The starting design is a 124-residue nanobody (VHH) that finds no reliable position on its target, a bacterial protein annotated as ribonucleoside-diphosphate reductase. Every structure and outcome here is a computed prediction, and none comes from a measurement.

Target sequence: MDIYRENILDHYKHPRNFGHLEKPDVVMEEGNVTCGDKIIMEINVKNNKIENVAFNGEGCAISQASASMLTEMVKGMNINKIMKLSVIDITTILGTSLTPSRIKCATLPLEVLQKAGIKYIK

Starting nanobody: QVQLVESGGGLVQAGGSLRLSCAASGFTDDSATMGWYRQAPGKQRELVAAILSNGASYYGDSVKGRFTISRGNAKNTVYLQMNSLSVEDTAVYYCARDDPETGGGLRPEGMDYWGQGTQVTVSS

Here is the predicted structure of the unmutated complex.
Amino acid sequence: MDIYRENILDHYKHPRNFGHLEKPDVVMEEGNVTCGDKIIMEINVKNNKIENVAFNGEGCAISQASASMLTEMVKGMNINKIMKLSVIDITTILGTSLTPSRIKCATLPLEVLQKAGIKYIK
Amino acid sequence: QVQLVESGGGLVQAGGSLRLSCAASGFTDDSATMGWYRQAPGKQRELVAAILSNGASYYGDSVKGRFTISRGNAKNTVYLQMNSLSVEDTAVYYCARDDPETGGGLRPEGMDYWGQGTQVTVSS
Repeated sequence: MDIYRENILDHYKHPRNFGHLEKPDVVMEEGNVTCGDKIIMEINVKNNKIENVAFNGEGCAISQASASMLTEMVKGMNINKIMKLSVIDITTILGTSLTPSRIKCATLPLEVLQKAGIKYIK
Repeated sequence: QVQLVESGGGLVQAGGSLRLSCAASGFTDDSATMGWYRQAPGKQRELVAAILSNGASYYGDSVKGRFTISRGNAKNTVYLQMNSLSVEDTAVYYCARDDPETGGGLRPEGMDYWGQGTQVTVSS
């Protein structure tokens, strides 16, 4: 039994942190024409740490599960640490190797979150 | 003076289990990521398991489903429960901790403090 496929499907069907924040400090959106995904991240920051995070949008299971897992990972994390996350961290949390075409889908949520952090810092 | 001390390594038969412990001392906070990394002879150090301050845990591909990382009551103590061990799990196991403000990622390069390591040997 493949625990990691079960985790991806679970996060796809039951996304954590899906929705909107009441008063987000930053809202950031990006799309990916290769896989047709769109991810929107909303964050609240306090003391340089993610106080709250939400995502919404649409896309394949990989991008949605990635967003669900990433938002769980970064709650309470310092923005400086978020800026240091890379594609390797994303493939680690997904628990599977990816084709080059799926790597872009998998990393889209991280790109959106990092852009949101940059916009907050100015 | 900061320190990470591993314990619980040793010789174990294939199919068996071991529990590693890591005690962190001298740190003034309990919000760091802590994890276990291993290095087999001739190989690079790799992620085994990591646990974040929010309780989320992550595992390397080769140990998923067999190993479990947990945090102790003191929050500067982590454990690694290793089940269904095989010869390929033979390595020196290191405890590591990042800097909560500036550490980066789950890779070994993202960790700022390292223990001396404990040997785990799995016999066939």

Residues are numbered sequentially along each chain, not by an antibody scheme. Each mutant of the nanobody is built from the working design, meaning the best one so far, and is compared with it.

## Mutant 1: N54->H

What does N54->H, in CDR2, do to the starting design?

Prediction: The predicted effect is negative, so N54 stays. Histidine puts a ring in place of a small amide, but neither version can be placed on the target with confidence, so no contacts explain the difference.

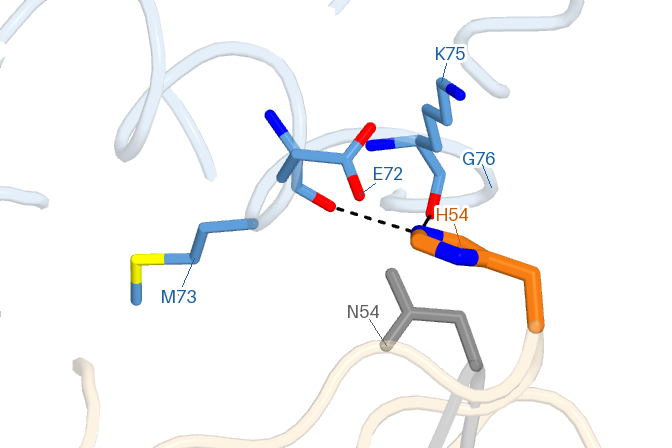
N54->H, with the old side chain in gray, the new one in orange, and target residues E72, M73, K75 and G76 in blue. Throughout, dashed lines are the polar contacts of just the one model drawn; the text counts only contacts that most of the models share.

## Mutant 2: A56->L

How does the longer aliphatic side chain of A56->L fare in CDR2?

Prediction: It is predicted to improve binding greatly, and this mutant becomes the working design. The previously unplaced nanobody now takes a definite position, with L56 against target E72. Although glutamate ends in a charge, its stem is nonpolar, and leucine may reach that surface where alanine falls short.

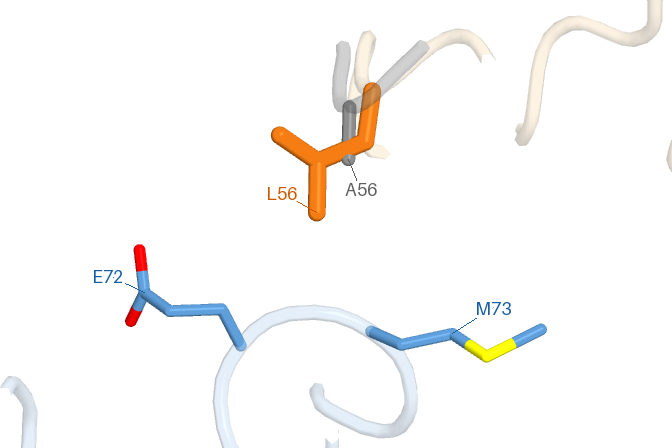
A56->L with target residues E72 and M73.

## Mutant 3: G105->H

What happens when G105->H adds a side chain in CDR3?

Prediction: The mutation is predicted to be very harmful and is dropped. G105 only grazes target L85 and D89, while histidine rests against target K84 and D89. Closer contact need not be better: the loop may depend on glycine's small size or backbone freedom.

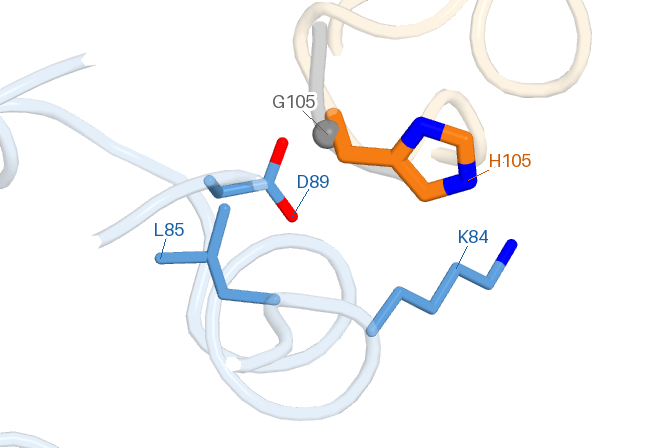
G105->H with target residues K84, L85 and D89.

## Mutant 4: D98->I

D98->I trades an acid in CDR3 for a hydrophobic residue. What follows?

Prediction: A strongly deleterious effect is predicted, and D98 is retained. Aspartate forms a salt bridge with target K81, whereas the isoleucine mutant has no dependable placement. Isoleucine cannot pair with the lysine's charge, which suggests that the bridge helps anchor the loop.

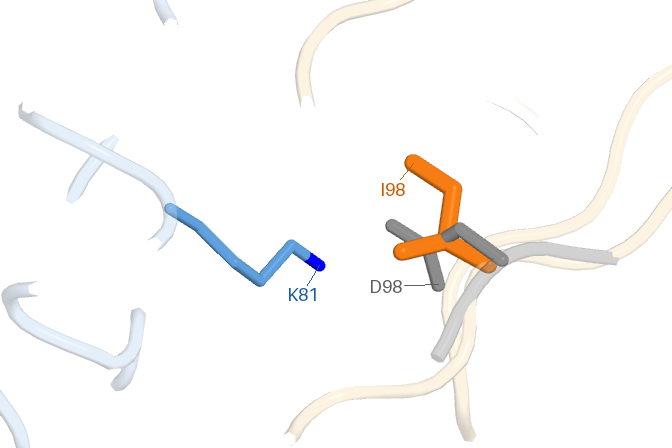
D98->I with target K81, the mutant laid onto the earlier design's pose.

## Mutant 5: G103->Y

How does CDR3 respond to the aromatic ring of G103->Y?

Prediction: This is predicted to impair binding severely, so glycine stays. G103 lightly brushes target K81 and K84, and with tyrosine the nanobody's position becomes uncertain. The ring may lack room, or the loop may need a turn that glycine makes more easily.

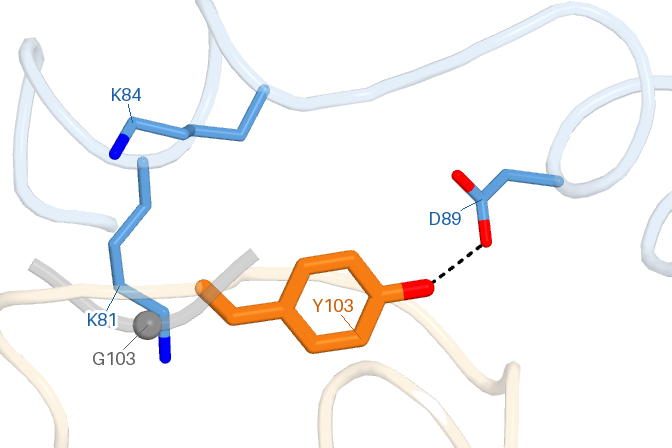
G103->Y with target residues K81, K84 and D89.

## Mutant 6: N54->D

What comes of turning a CDR2 amide into an acid with N54->D?

Prediction: The predicted effect is strongly negative, and the mutant is set aside. In the working design, N54 hydrogen-bonds to the backbone of target E72, M73 and K75; with aspartate, no clear binding mode remains. The two side chains have similar shapes, but charged aspartate cannot donate hydrogen bonds and would probably be repelled by backbone carbonyls. Since histidine also fares poorly, the site seems to favor a compact, neutral donor.

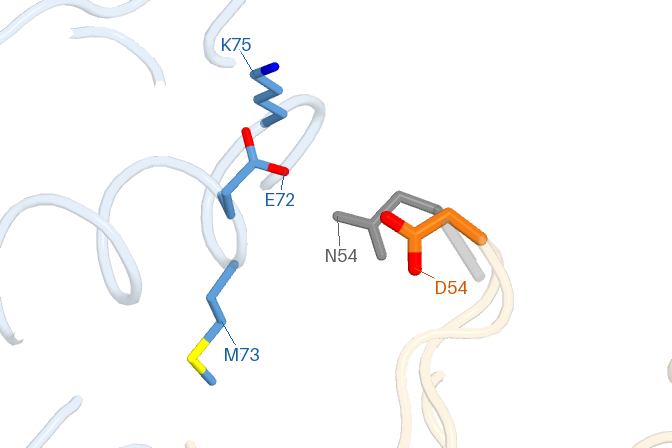
N54->D with target residues E72, M73 and K75.

## Mutant 7: T102->L

What is the effect of T102->L, which makes a CDR3 residue larger and nonpolar?

Prediction: It is predicted to be highly deleterious, so T102 remains. Both residues make a backbone hydrogen bond to target K84, leaving the loss unexplained by contacts. Threonine's hydroxyl or branching might support the shape of the loop.

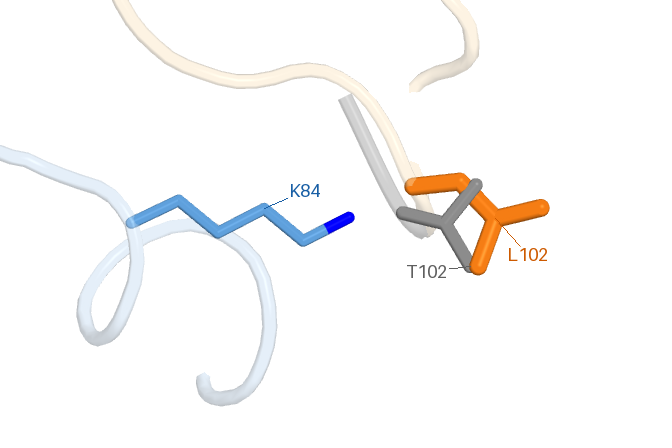
T102->L with target residue K84.

## Mutant 8: L56->F

How does an aromatic side chain compare with an aliphatic one in the CDR2 mutant L56->F?

Prediction: Phenylalanine is predicted to be harmful, and leucine is kept. Each lies against target E72, so the difference may be one of fit. Leucine outranks both alanine and phenylalanine, suggesting a preference for a medium-sized, flexible hydrophobic group.

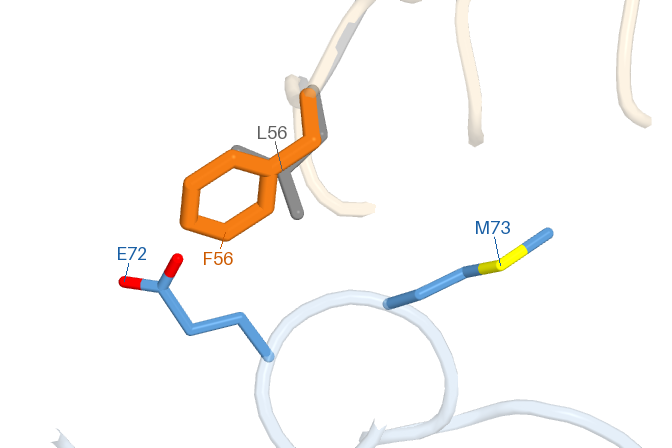
L56->F with target residues E72 and M73.

## Mutant 9: Y58->F

Y58->F removes a single hydroxyl from CDR2. What does that do?

Prediction: The mutation is predicted to impair binding greatly and is not kept. Y58 sits against target M73 and I93, but the phenylalanine mutant cannot be positioned reliably. Those nonpolar contacts do not reveal why the hydroxyl matters; perhaps it orients the ring or suits a partly exposed edge.

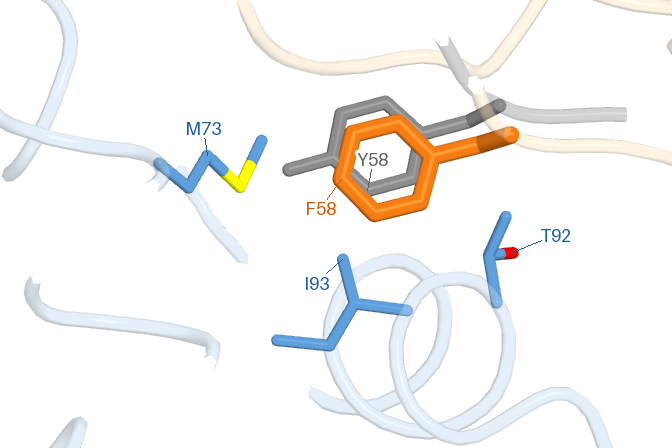
Y58->F with target residues M73, T92 and I93.

## Mutant 10: L106->V

What results from shortening a CDR3 side chain with L106->V?

Prediction: A large negative effect is predicted, so L106 stays. Leucine presses against target M73 and T92, and its backbone hydrogen-bonds to target D89. Valine keeps the latter two contacts but no longer reaches M73. Binder R107 gains a hydrogen bond to target S86 and a salt bridge with target D89, yet these apparently cannot make up for the lost hydrophobic contact.

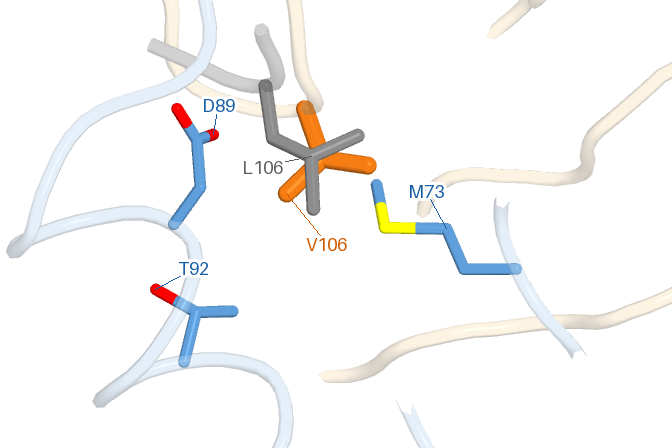
L106->V with target residues M73, D89 and T92.

## Mutant 11: G103->F

How does G103->F, a ring without a hydroxyl, fare in CDR3?

Prediction: It is predicted to be very harmful, and the working design stands. Glycine's faint contacts with target K81 and K84 give way to an uncertain placement. Tyrosine behaves the same way, pointing to bulk or lost flexibility as the likely problem.

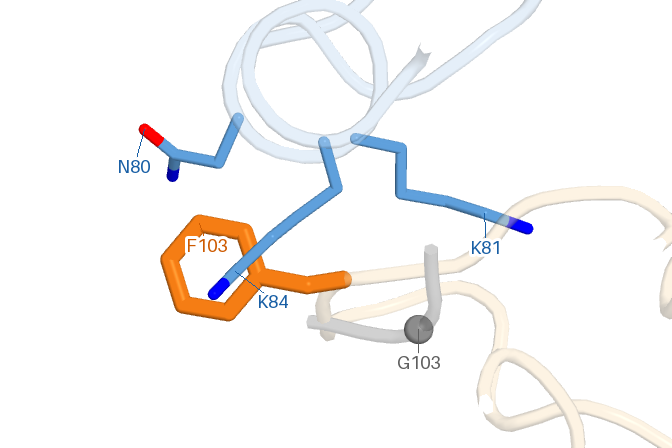
G103->F with target residues N80, K81 and K84.

## Mutant 12: G105->R

What does a long, positively charged side chain do in the CDR3 mutant G105->R?

Prediction: Arginine is predicted to be strongly deleterious and is discarded. G105 skims target L85 and D89, and although arginine could in principle pair with that aspartate, the mutant has no well-defined position. As with histidine, the loop seems unable to accommodate a large residue here without cost.

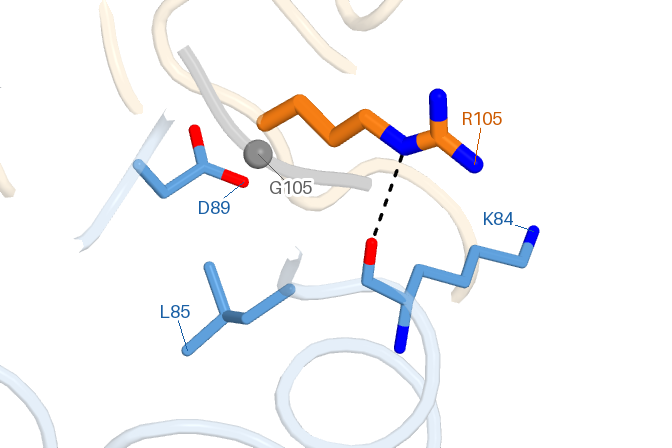
G105->R with target residues K84, L85 and D89.

## Mutant 13: S31->D

What happens when S31->D brings a negative charge into CDR1?

Prediction: The predicted effect is positive, and D31 joins L56 in the working design. Serine makes only glancing contact with target K49, whereas aspartate forms a salt bridge with it. Giving this strand lysine an oppositely charged partner probably accounts for the gain.

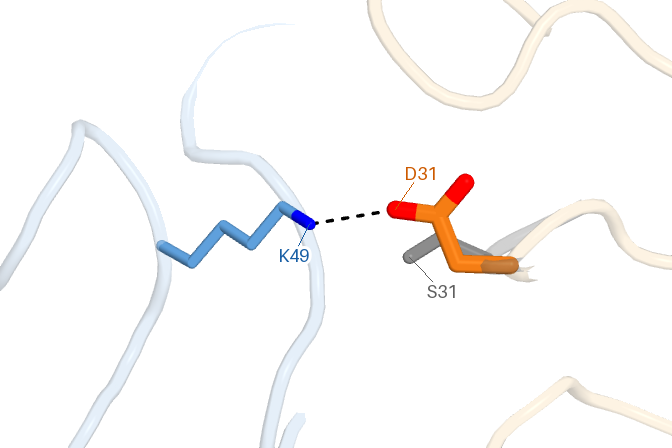
S31->D with target residue K49.

## Mutant 14: R107->M

R107->M removes a positive charge from CDR3. How does the design respond?

Prediction: The mutation is predicted to be beneficial and is carried forward. Arginine and methionine both lean on I88 in a target helix, so no new partner explains the result. Methionine plausibly suits this hydrophobic neighbor better, offering a long, flexible chain with no charge to keep hydrated.

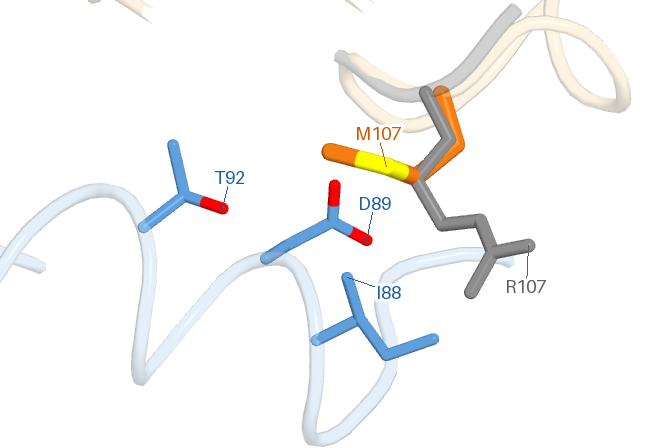
R107->M with target residues I88, D89 and T92.

## Mutant 15: Y58->M

What follows when Y58->M replaces a CDR2 ring with a flexible chain?

Prediction: It is predicted to impair binding sharply, so tyrosine remains. Methionine meets the same target residues, M73 and I93, but nearby contacts shift: binder L56 gains target M73, while binder L106 loses target T92. Together with the phenylalanine result, this suggests that the patch needs the whole tyrosine, hydroxyl included.

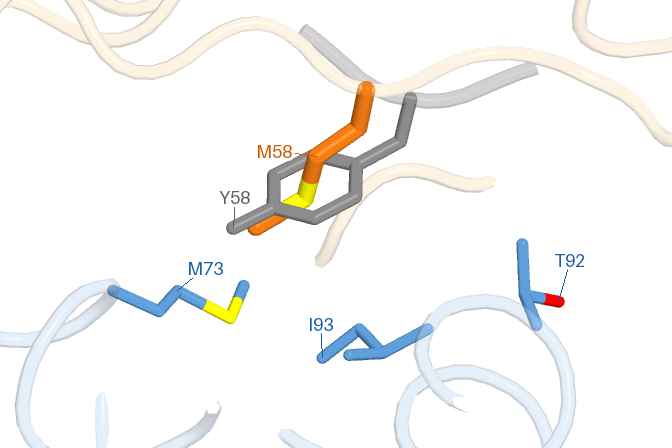
Y58->M with target residues M73, T92 and I93.

## Mutant 16: P100->S

What is the effect of loosening the CDR3 backbone with P100->S?

Prediction: The change is predicted to be neutral, and P100 is kept. Both residues only just reach target N78 and K81. Binder D31 gains a backbone hydrogen bond to target K81 with no clear benefit, and position 100 appears to be peripheral.

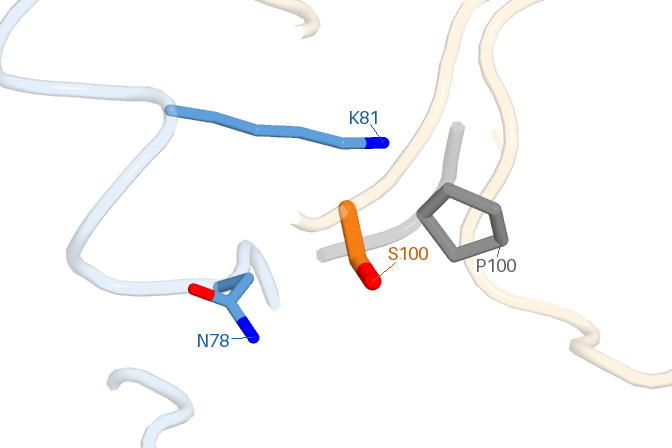
P100->S with target residues N78 and K81.

## Mutant 17: E101->Y

How does exchanging an acid for an aromatic residue, E101->Y, play out in CDR3?

Prediction: It is predicted to be harmless but no real help, so the working design is unchanged. Glutamate grazes target N78, N80 and K81, and tyrosine only the first two, while binder P100 gains a backbone hydrogen bond to target N78. Neither side chain engages the target closely, which may explain the tolerance.

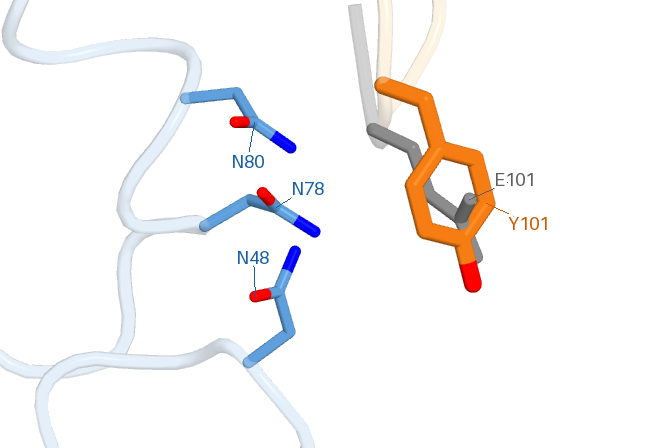
E101->Y with target residues N48, N78 and N80.

## The final design

The best design overall carries A56->L + S31->D + R107->M. Together these are predicted to improve binding greatly over the start, and the interface is modelled with confidence.

Final nanobody: QVQLVESGGGLVQAGGSLRLSCAASGFTDDDATMGWYRQAPGKQRELVAAILSNGLSYYGDSVKGRFTISRGNAKNTVYLQMNSLSVEDTAVYYCARDDPETGGGLMPEGMDYWGQGTQVTVSS

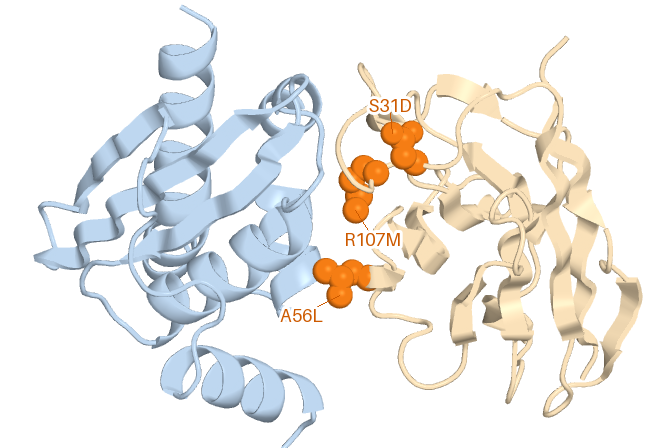
The whole final complex, with the target in pale blue, the binder in pale orange, and side chains that differ from the start as orange spheres.

## What this target wants from a binder

The predictions favor well-fitted, largely hydrophobic side chains over the target's helices. Binder L52, Y58 and L106 gather around target M73, with Y58 extending to target I93 and L106 to target T92. Tyrosine is preferred at binder position 58, and leucine's reach at 106. Alongside these, leucine at 56 suits target E72, and uncharged methionine at 107 suits target I88. The binder's framework residue K64 also lies against target Y4, though neither it nor L52 is tested by mutation.

The favored polar contacts are specific. Binder D31 and D98 pair with target K49 and K81, respectively, and the neutral amide of binder N54 hydrogen-bonds to the backbone of target M73. The backbones of binder T102 and L106 bond to target K84 and D89, with threonine preferred over leucine at 102. Binder positions 100 and 101 each tolerate the one substitution tried.

On the binder, the predictions argue against bulky replacements for G103 and G105, an acid or histidine at 54, and a hydrophobic residue in place of D98. They also disfavor alanine or phenylalanine at 56, phenylalanine or methionine at 58, and valine at 106: on this surface, a nonpolar side chain appears to need the matching size and shape as well.